The target was an F-box domain-containing protein from malvids, possibly a single domain of it.

Target sequence: MGWELGPDWTELTQECLLDIFSRLSLEERWTGPMFVCKTWMNGCQDPSLNLVFDLETKFQSLPGSLSCWWSPEFGDKIDSVLRSVVDWSQGGLKEVRVSHCTDSSISYVAERCPNLEVLSVKYCPKVTDDSMLKIALMCPNLKELDISFSYKISCVCVDMVGKSCKSIQTFKRNLMDPAEVTKSVPSNYVEDPSIFLIYGNIDAYVIGKHMHQLKHLELRFSTLSNNGLAQLCEGCSNLEYLDLCGCNKLTSDGVTNSISNLKHLKEIKKPSFPAFII

Starting minibinder sequence: MTKKQKKLRKKLRKKLKKKAKKEAKKGGTPSDVFLEVLKEELKKDPNLDLDVSLDVLREFLTFSVFYGSFDD

Predicted starting complex, target first:
Amino acid sequence: MGWELGPDWTELTQECLLDIFSRLSLEERWTGPMFVCKTWMNGCQDPSLNLVFDLETKFQSLPGSLSCWWSPEFGDKIDSVLRSVVDWSQGGLKEVRVSHCTDSSISYVAERCPNLEVLSVKYCPKVTDDSMLKIALMCPNLKELDISFSYKISCVCVDMVGKSCKSIQTFKRNLMDPAEVTKSVPSNYVEDPSIFLIYGNIDAYVIGKHMHQLKHLELRFSTLSNNGLAQLCEGCSNLEYLDLCGCNKLTSDGVTNSISNLKHLKEIKKPSFPAFII
Amino acid sequence: MTKKQKKLRKKLRKKLKKKAKKEAKKGGTPSDVFLEVLKEELKKDPNLDLDVSLDVLREFLTFSVFYGSFDD
């Protein structure tokens, strides 16, 4: 017996059903209530419940098989789910946090969700400049972008986001620890590692030039130089949080000098600097 | 725009157009084309005008995505 006091749940008002369903995650709605009856299915598909597509916690809590997560079939499933939520949102989708999807679903989001405010596409090797250019041009209200570990998204697309999305306050472009890359992803995940030499300083250049309202920046394991950081900090004077963990081309003096004029900085994660202290 | 900037812009457009034809025959992407061009130009001139270069590369990417080719 599914419910101990089994009244006819299908006769609840739409308002009551929406209140109940709003307390469930997307996955919880998809695994049960959606299949009970037509009234419950329609309630789960209500636009008010489909403003946020967030699978980030699920991907973090399930260190999946390397073959499972990276298969084309898995990518197709993620794309299909995201497209369904886009449709149910009726253009109201505001937040997408996803991994392992492709240009197919991200282009679909860009074309149908002009009010998008948050996009996180971590570990998306099949999301490229093709879909992300559309995001930059079609979603100008973007406030947060996380492209960490998605190496087919280039510095030119970051430049376009900076020019088009003037409300951006949070930007994340974390790279993997070079020592951990072969352990965390398939062996051919990065086709040309030399691209990271140009991403570091060119990303810093375009961020500093365009993202002046930026409050939160993460550039873990970036190859940016002291000069790149100095220029970035000059342009992003409103930064409150800066993560430079693993940025091995920076020096202690370089970091100190570059952040000295950041009046609003509340927290910084510095790269490790050599020391002979136990 | 200065004479040096106009010359760089013309040079980059020509390189991108030529390499785009070659990569299209091999099934390559617009990103493969402009990243290779950017790497080559930075090796030749570490003081490359990034404003002009990024302007041209954005133009190239935009036309490639929306029109299927880069054609000035």

All structures and effects described here were computed by modelling the complex, and none was measured.

## Mutant 1: Phe66

Phe66→Glu, in the binder's third helix, was predicted to be probably harmful. The phenylalanine had rested on the target's Leu133, Leu137 and Met138, whereas glutamate found no lasting partner. A carboxylate likely suited this greasy patch poorly, and the starting design remained the running best.

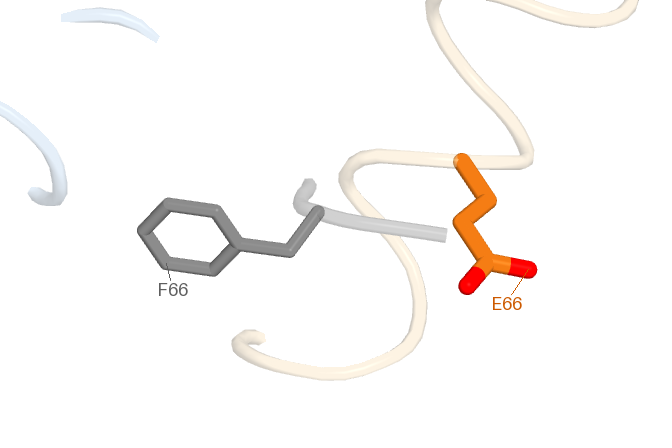
Phe66→Glu, with the old binder overlaid on the new pose and no target residue near enough to draw; close-ups show old side chains in gray, new ones in orange and target residues in blue. Throughout, dashed lines are the polar contacts of just the one model drawn; only those that persist from model to model count as bonds in the text.

## Mutant 2: Leu54 and Leu61

Leu54→Ala with Leu61→Ile was predicted to be very harmful. From the third helix, Leu54 had lain against the target's Asp159 and Tyr205, and Leu61 against Asp129 and Leu133. The mutant could not be placed reliably on the target. Alanine's lost bulk or isoleucine's branching next to the backbone could have been responsible.

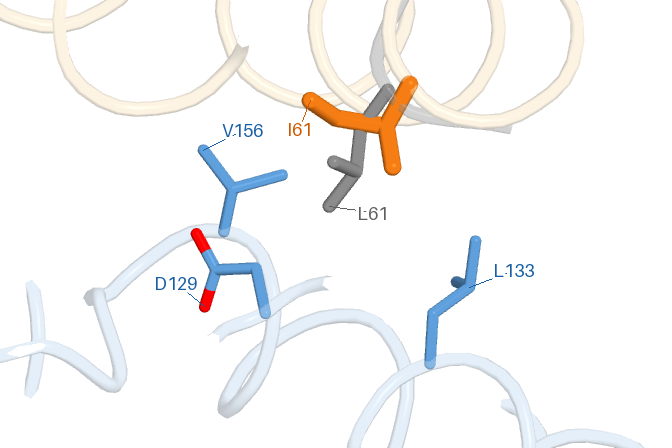
Leu61→Ile, overlaid on the earlier pose, with target Asp129, Leu133 and Val156.

## Mutant 3: Leu42 and Leu50

The pair Leu42→Met and Leu50→Gln was predicted to be harmful. Leu42, in the second helix, had touched the target's Ile198, while Leu50, in the third, had covered Ile202 and Tyr205. No dependable pose emerged. A polar amide may have fitted that nonpolar surface badly, though neither edit was tried alone.

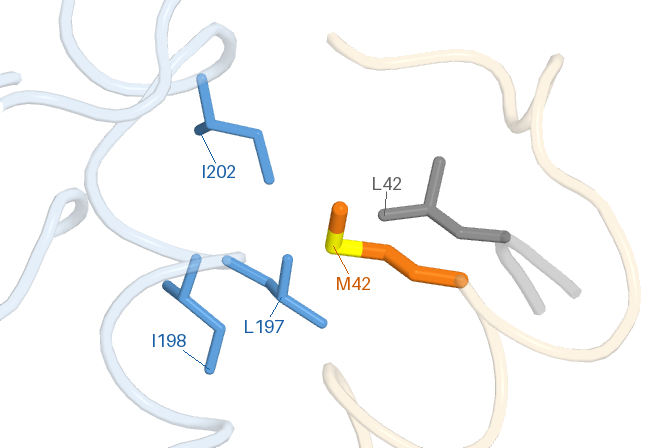
Leu42→Met with target Leu197, Ile198 and Ile202.

## Mutant 4: Asp51

Asp51→Asn was predicted to be harmful. This third-helix aspartate had formed a hydrogen bond with the target's Tyr205 and a salt bridge with Lys209, and without it the pose became uncertain. Asparagine has almost the same shape but is neutral, which suggested that the charge mattered.

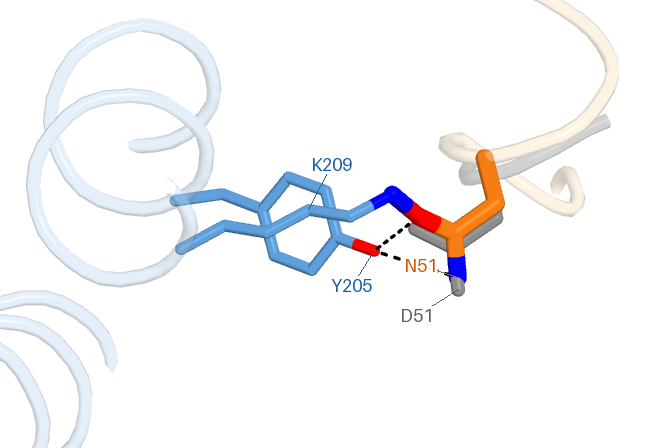
Asp51→Asn with target Tyr205 and Lys209.

## Mutant 5: Lys44

Lys44→Glu, in the second helix, was predicted to be helpful, and the mutant became the running best. Neither side chain made persistent contact with the target. The binder's distant Phe66 gained a contact with the target's Lys134, but the contacts offered no direct explanation for the benefit.

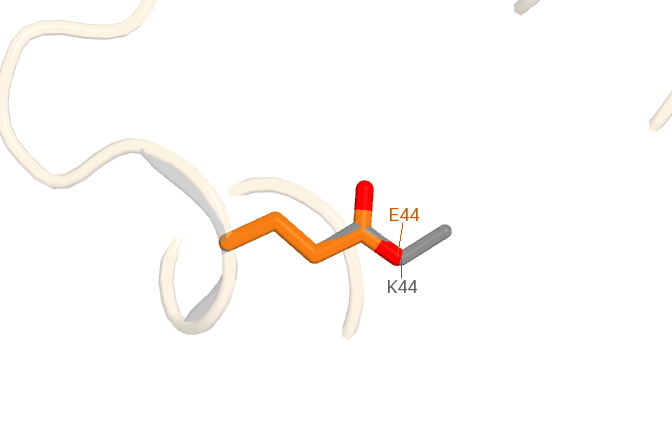
Lys44→Glu, with no target residue near enough to draw.

## Mutant 6: Leu57 and Leu61

Combining Leu57→Tyr and Leu61→Ile was predicted to do considerable harm. Leu57, in the third helix, had sat on the target's Val156, and Leu61 on Asp129 and Leu133. The mutant's placement was unresolved. Tyrosine may have been too bulky, but Ile61 had now appeared in two harmful pairs and was also suspect.

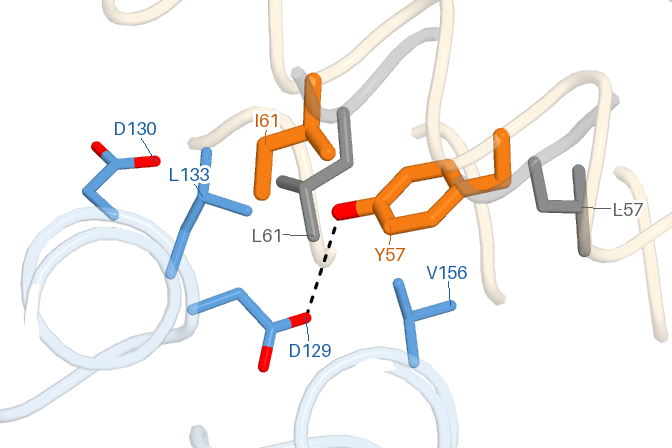
Leu61→Ile and Leu57→Tyr with target Asp129, Asp130, Leu133 and Val156.

## Mutant 7: Ser31 and Lys39

Ser31→Asn plus Lys39→Tyr, both in the second helix, was predicted to be severely harmful. In the starting design, Ser31 had hydrogen-bonded to the target's Asp129, while Lys39 had paired with Asp192, hydrogen-bonded to Ser194 and leaned on Ile198. The mutant had no trustworthy pose. Tyrosine could not replace the salt bridge, a plausible cause, though Asn31 may have contributed.

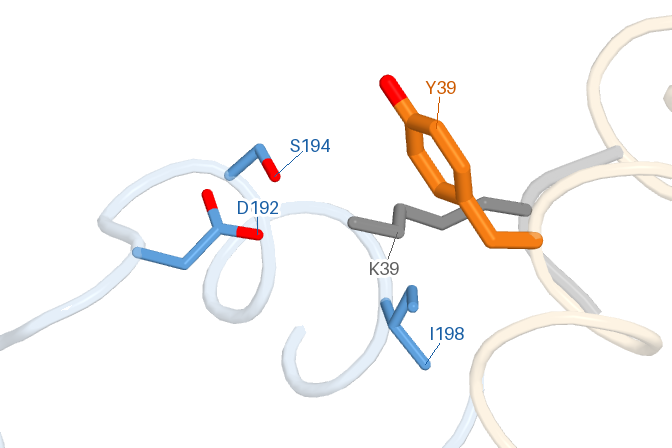
Lys39→Tyr with target Asp192, Ser194 and Ile198.

## Mutant 8: Phe66

Phe66→Tyr was predicted to be harmful. Phenylalanine had reached the target's Leu133, Lys134, Leu137 and Met138, but tyrosine kept only Leu133. The added hydroxyl presumably made the ring harder to settle into a mostly nonpolar patch.

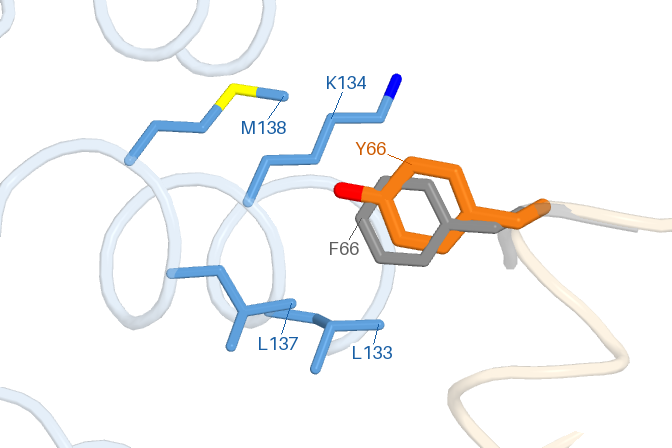
Phe66→Tyr with target Leu133, Lys134, Leu137 and Met138.

## Mutant 9: Pro30 and Leu38

Together, Pro30→Asn and Leu38→Phe were predicted to be helpful, giving a new running best. Early in the second helix, Asn30 donated a hydrogen bond to the target's Asp130, where proline had made no stable contact. Phe38 retained leucine's contact with the target's Ile202 and extended to Cys155. Nearby, the binder's Thr29 and Ser31 engaged the target's loop residues Thr128 and Lys152, respectively. Either edit, or both, could have brought the gain.

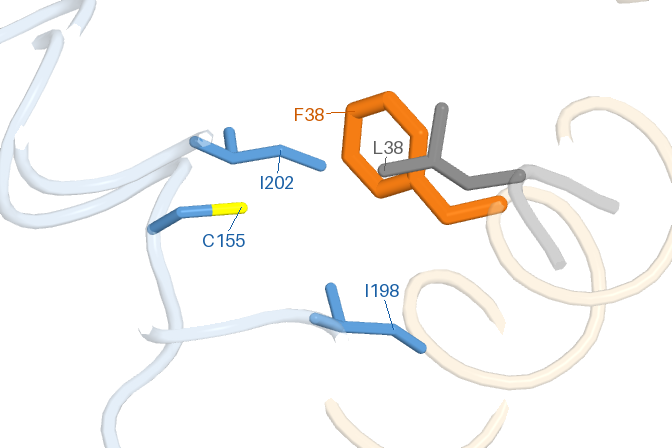
Leu38→Phe with target Cys155, Ile198 and Ile202.

## Mutant 10: Asp32 and Leu61

Great harm was predicted for Asp32→Trp with Leu61→Glu. Tryptophan gave up Asp32's salt bridge from the second helix to the target's Lys152 and gained no regular partner. Glu61 still lay on the target's Asp129 and Leu133 and reached Val156, but its negative charge probably repelled Asp129. The binder's Asn30 and Ser31 also lost hydrogen bonds to the target's Asp130 and Asp129.

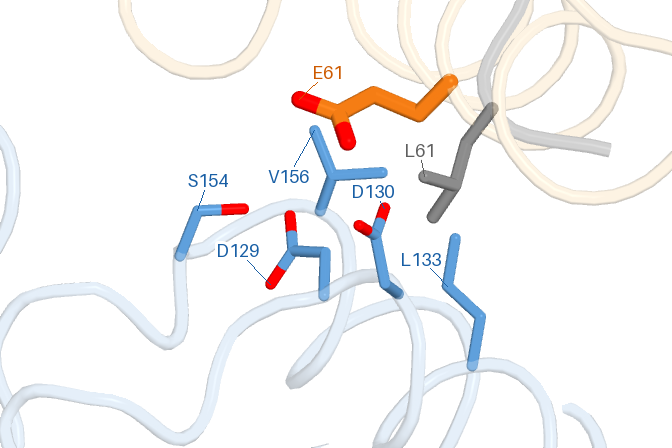
Leu61→Glu with target Asp129, Asp130, Leu133, Ser154 and Val156.

## Mutant 11: Asn30

Asn30→Pro, a reversion, was predicted to be very harmful. Proline, which cannot donate a hydrogen bond, only grazed the target's Asp130. The binder's Ser31 bonded to Asp130 instead, giving up Asp129 and the backbone of Lys152, and Thr29 left the target's Thr128. This isolated Asn30 as important when Phe38 was present, perhaps because it organized the neighboring contacts.

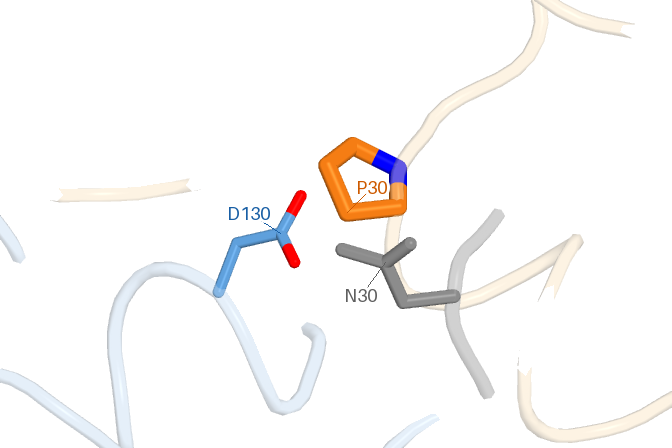
Asn30→Pro with target Asp130.

## Mutant 12: Thr62 and Phe66

Thr62→Val with Phe66→Ile was predicted to be harmless but no improvement, so neither edit was kept. Ile66 held the target's Leu133 while losing Leu137 and Met138. One helical turn earlier, Val62 packed against Leu133, which threonine had only brushed. That extra nonpolar contact may have offset the loss of the ring.

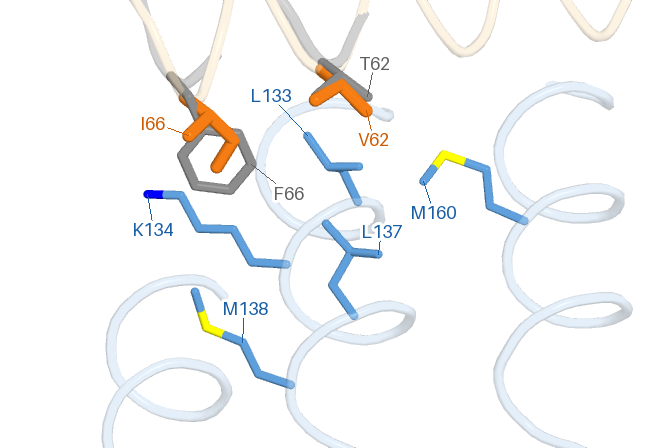
Phe66→Ile and Thr62→Val with target Leu133, Lys134, Leu137, Met138 and Met160.

## Mutant 13: Phe38 and Lys39

Phe38→Ala alongside Lys39→Arg was predicted to be highly harmful. Alanine lost the ring's contacts with the target's Cys155 and Ile202 and scarcely reached Ile198. Arginine preserved the salt bridge to the target's Asp192 and packed on Ile198, so the missing bulk at position 38 seemed the likelier cause.

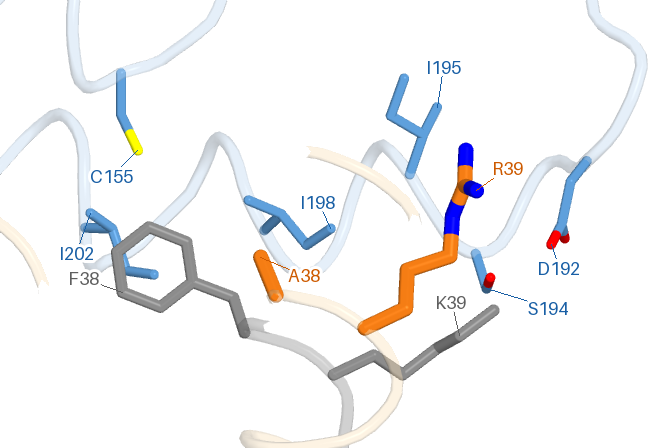
Lys39→Arg and Phe38→Ala with target Cys155, Asp192, Ser194, Ile195, Ile198 and Ile202.

## Mutant 14: Phe38 and Lys39

A large harmful effect was predicted for Phe38→Asn with Lys39→Met, and no convincing pose was found. Asparagine replaced the ring that had covered the target's Cys155 and Ile202 with a small polar group, while methionine had no charge to offer Asp192. Both losses may have counted.

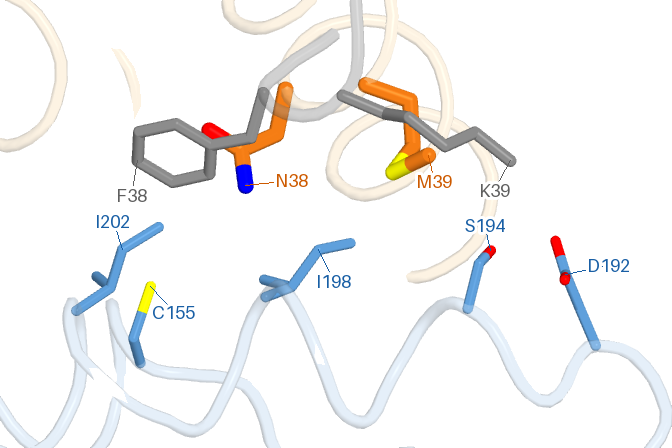
Lys39→Met and Phe38→Asn with target Cys155, Asp192, Ser194, Ile198 and Ile202.

## Mutant 15: Leu35 and Leu57

Leu35→Lys and Leu57→Met were jointly predicted to be helpful, and both entered the running best. In the second helix, position 35 traded packing on the target's Ile195, Ile198 and Tyr199 for a salt bridge to Asp192. Met57 stayed on the target's Val156, now joined by the binder's Leu54, although Ser31 lost its hydrogen bonds to the target. The new charge pair or methionine's flexible fit could have explained the gain.

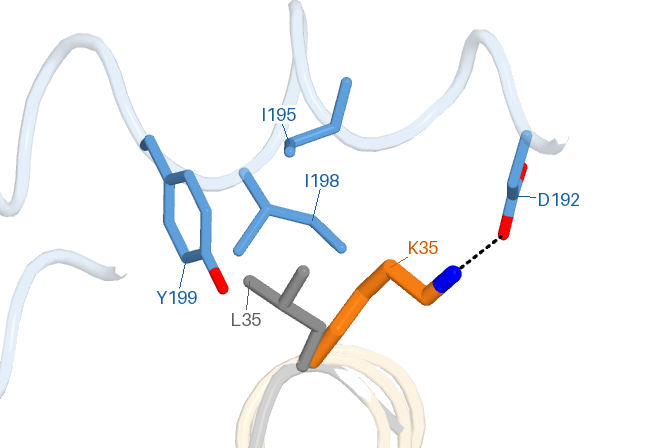
Leu35→Lys with target Asp192, Ile195, Ile198 and Tyr199.

## Mutant 16: Leu50

Leu50→Glu was predicted to be markedly harmful, leaving the binder's position in doubt. Leucine had covered the target's Ile202 and Tyr205, where burying a carboxylate would likely be costly. This agreed with the earlier mutant carrying Gln50 and pointed to a need for a nonpolar side chain.

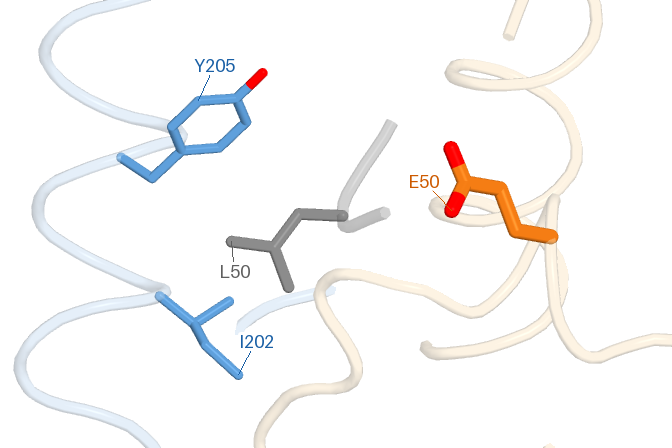
Leu50→Glu, overlaid on the earlier pose, with target Ile202 and Tyr205.

## Mutant 17: Leu54 and Phe66

Leu54→Val with Phe66→Gln was predicted to be very harmful. The shorter valine kept the target's Asp159 but lost Val156 and Tyr205, and glutamine did not hold the patch around Leu133. The pose shifted, and the binder's Asp51 no longer packed on Tyr205. Nonpolar contact had shrunk at two places along the third helix, and either could have mattered.

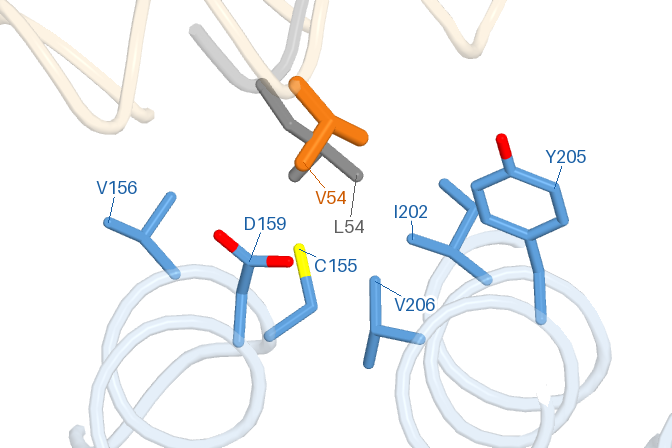
Leu54→Val with target Cys155, Val156, Asp159, Ile202, Tyr205 and Val206.

## What the predictions favored

The best design overall was mutant 15, carrying Pro30→Asn, Leu35→Lys, Leu38→Phe, Lys44→Glu and Leu57→Met. Its interface was modelled with confidence and predicted to be far better than that of the starting design.

Final sequence: MTKKQKKLRKKLRKKLKKKAKKEAKKGGTNSDVFKEVFKEELKEDPNLDLDVSLDVMREFLTFSVFYGSFDD

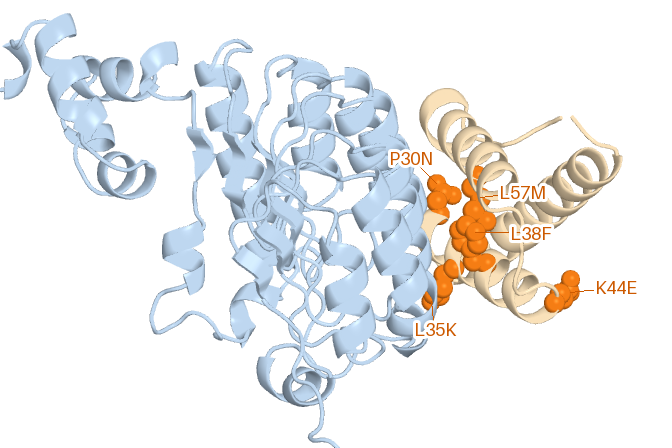
The final complex, with the target in pale blue, the binder in pale orange and side chains that differ from the start as orange spheres.

The predictions favored sizeable nonpolar side chains along the binder's second and third helices: Phe38 against the target's Cys155 and Ile202, Leu50 against Ile202 and Tyr205, Leu54 and Met57 against Val156, and Leu61 and Phe66 against the patch around Leu133. Isoleucine was tolerated at position 66 in the company of Val62.

Around this core they favored matched polar partners: a hydrogen-bond donor at binder position 30 for the target's Asp130, acids at 32 and 51 for Lys152 and Lys209, and positive charges at 35 and 39 for Asp192. The binder's Arg58 also paired with the target's Asp159 but was never varied, and Glu44 helped without an evident contact.

Single edits argued against proline at binder position 30, a neutral amide at 51, glutamate at 50, and tyrosine or probably glutamate at 66. Paired edits argued, less conclusively, against shrinking 38 or 54, putting tyrosine at 57 or isoleucine at 61, removing the charge at 32 or 39, and placing an acid at 61 beside the target's Asp129.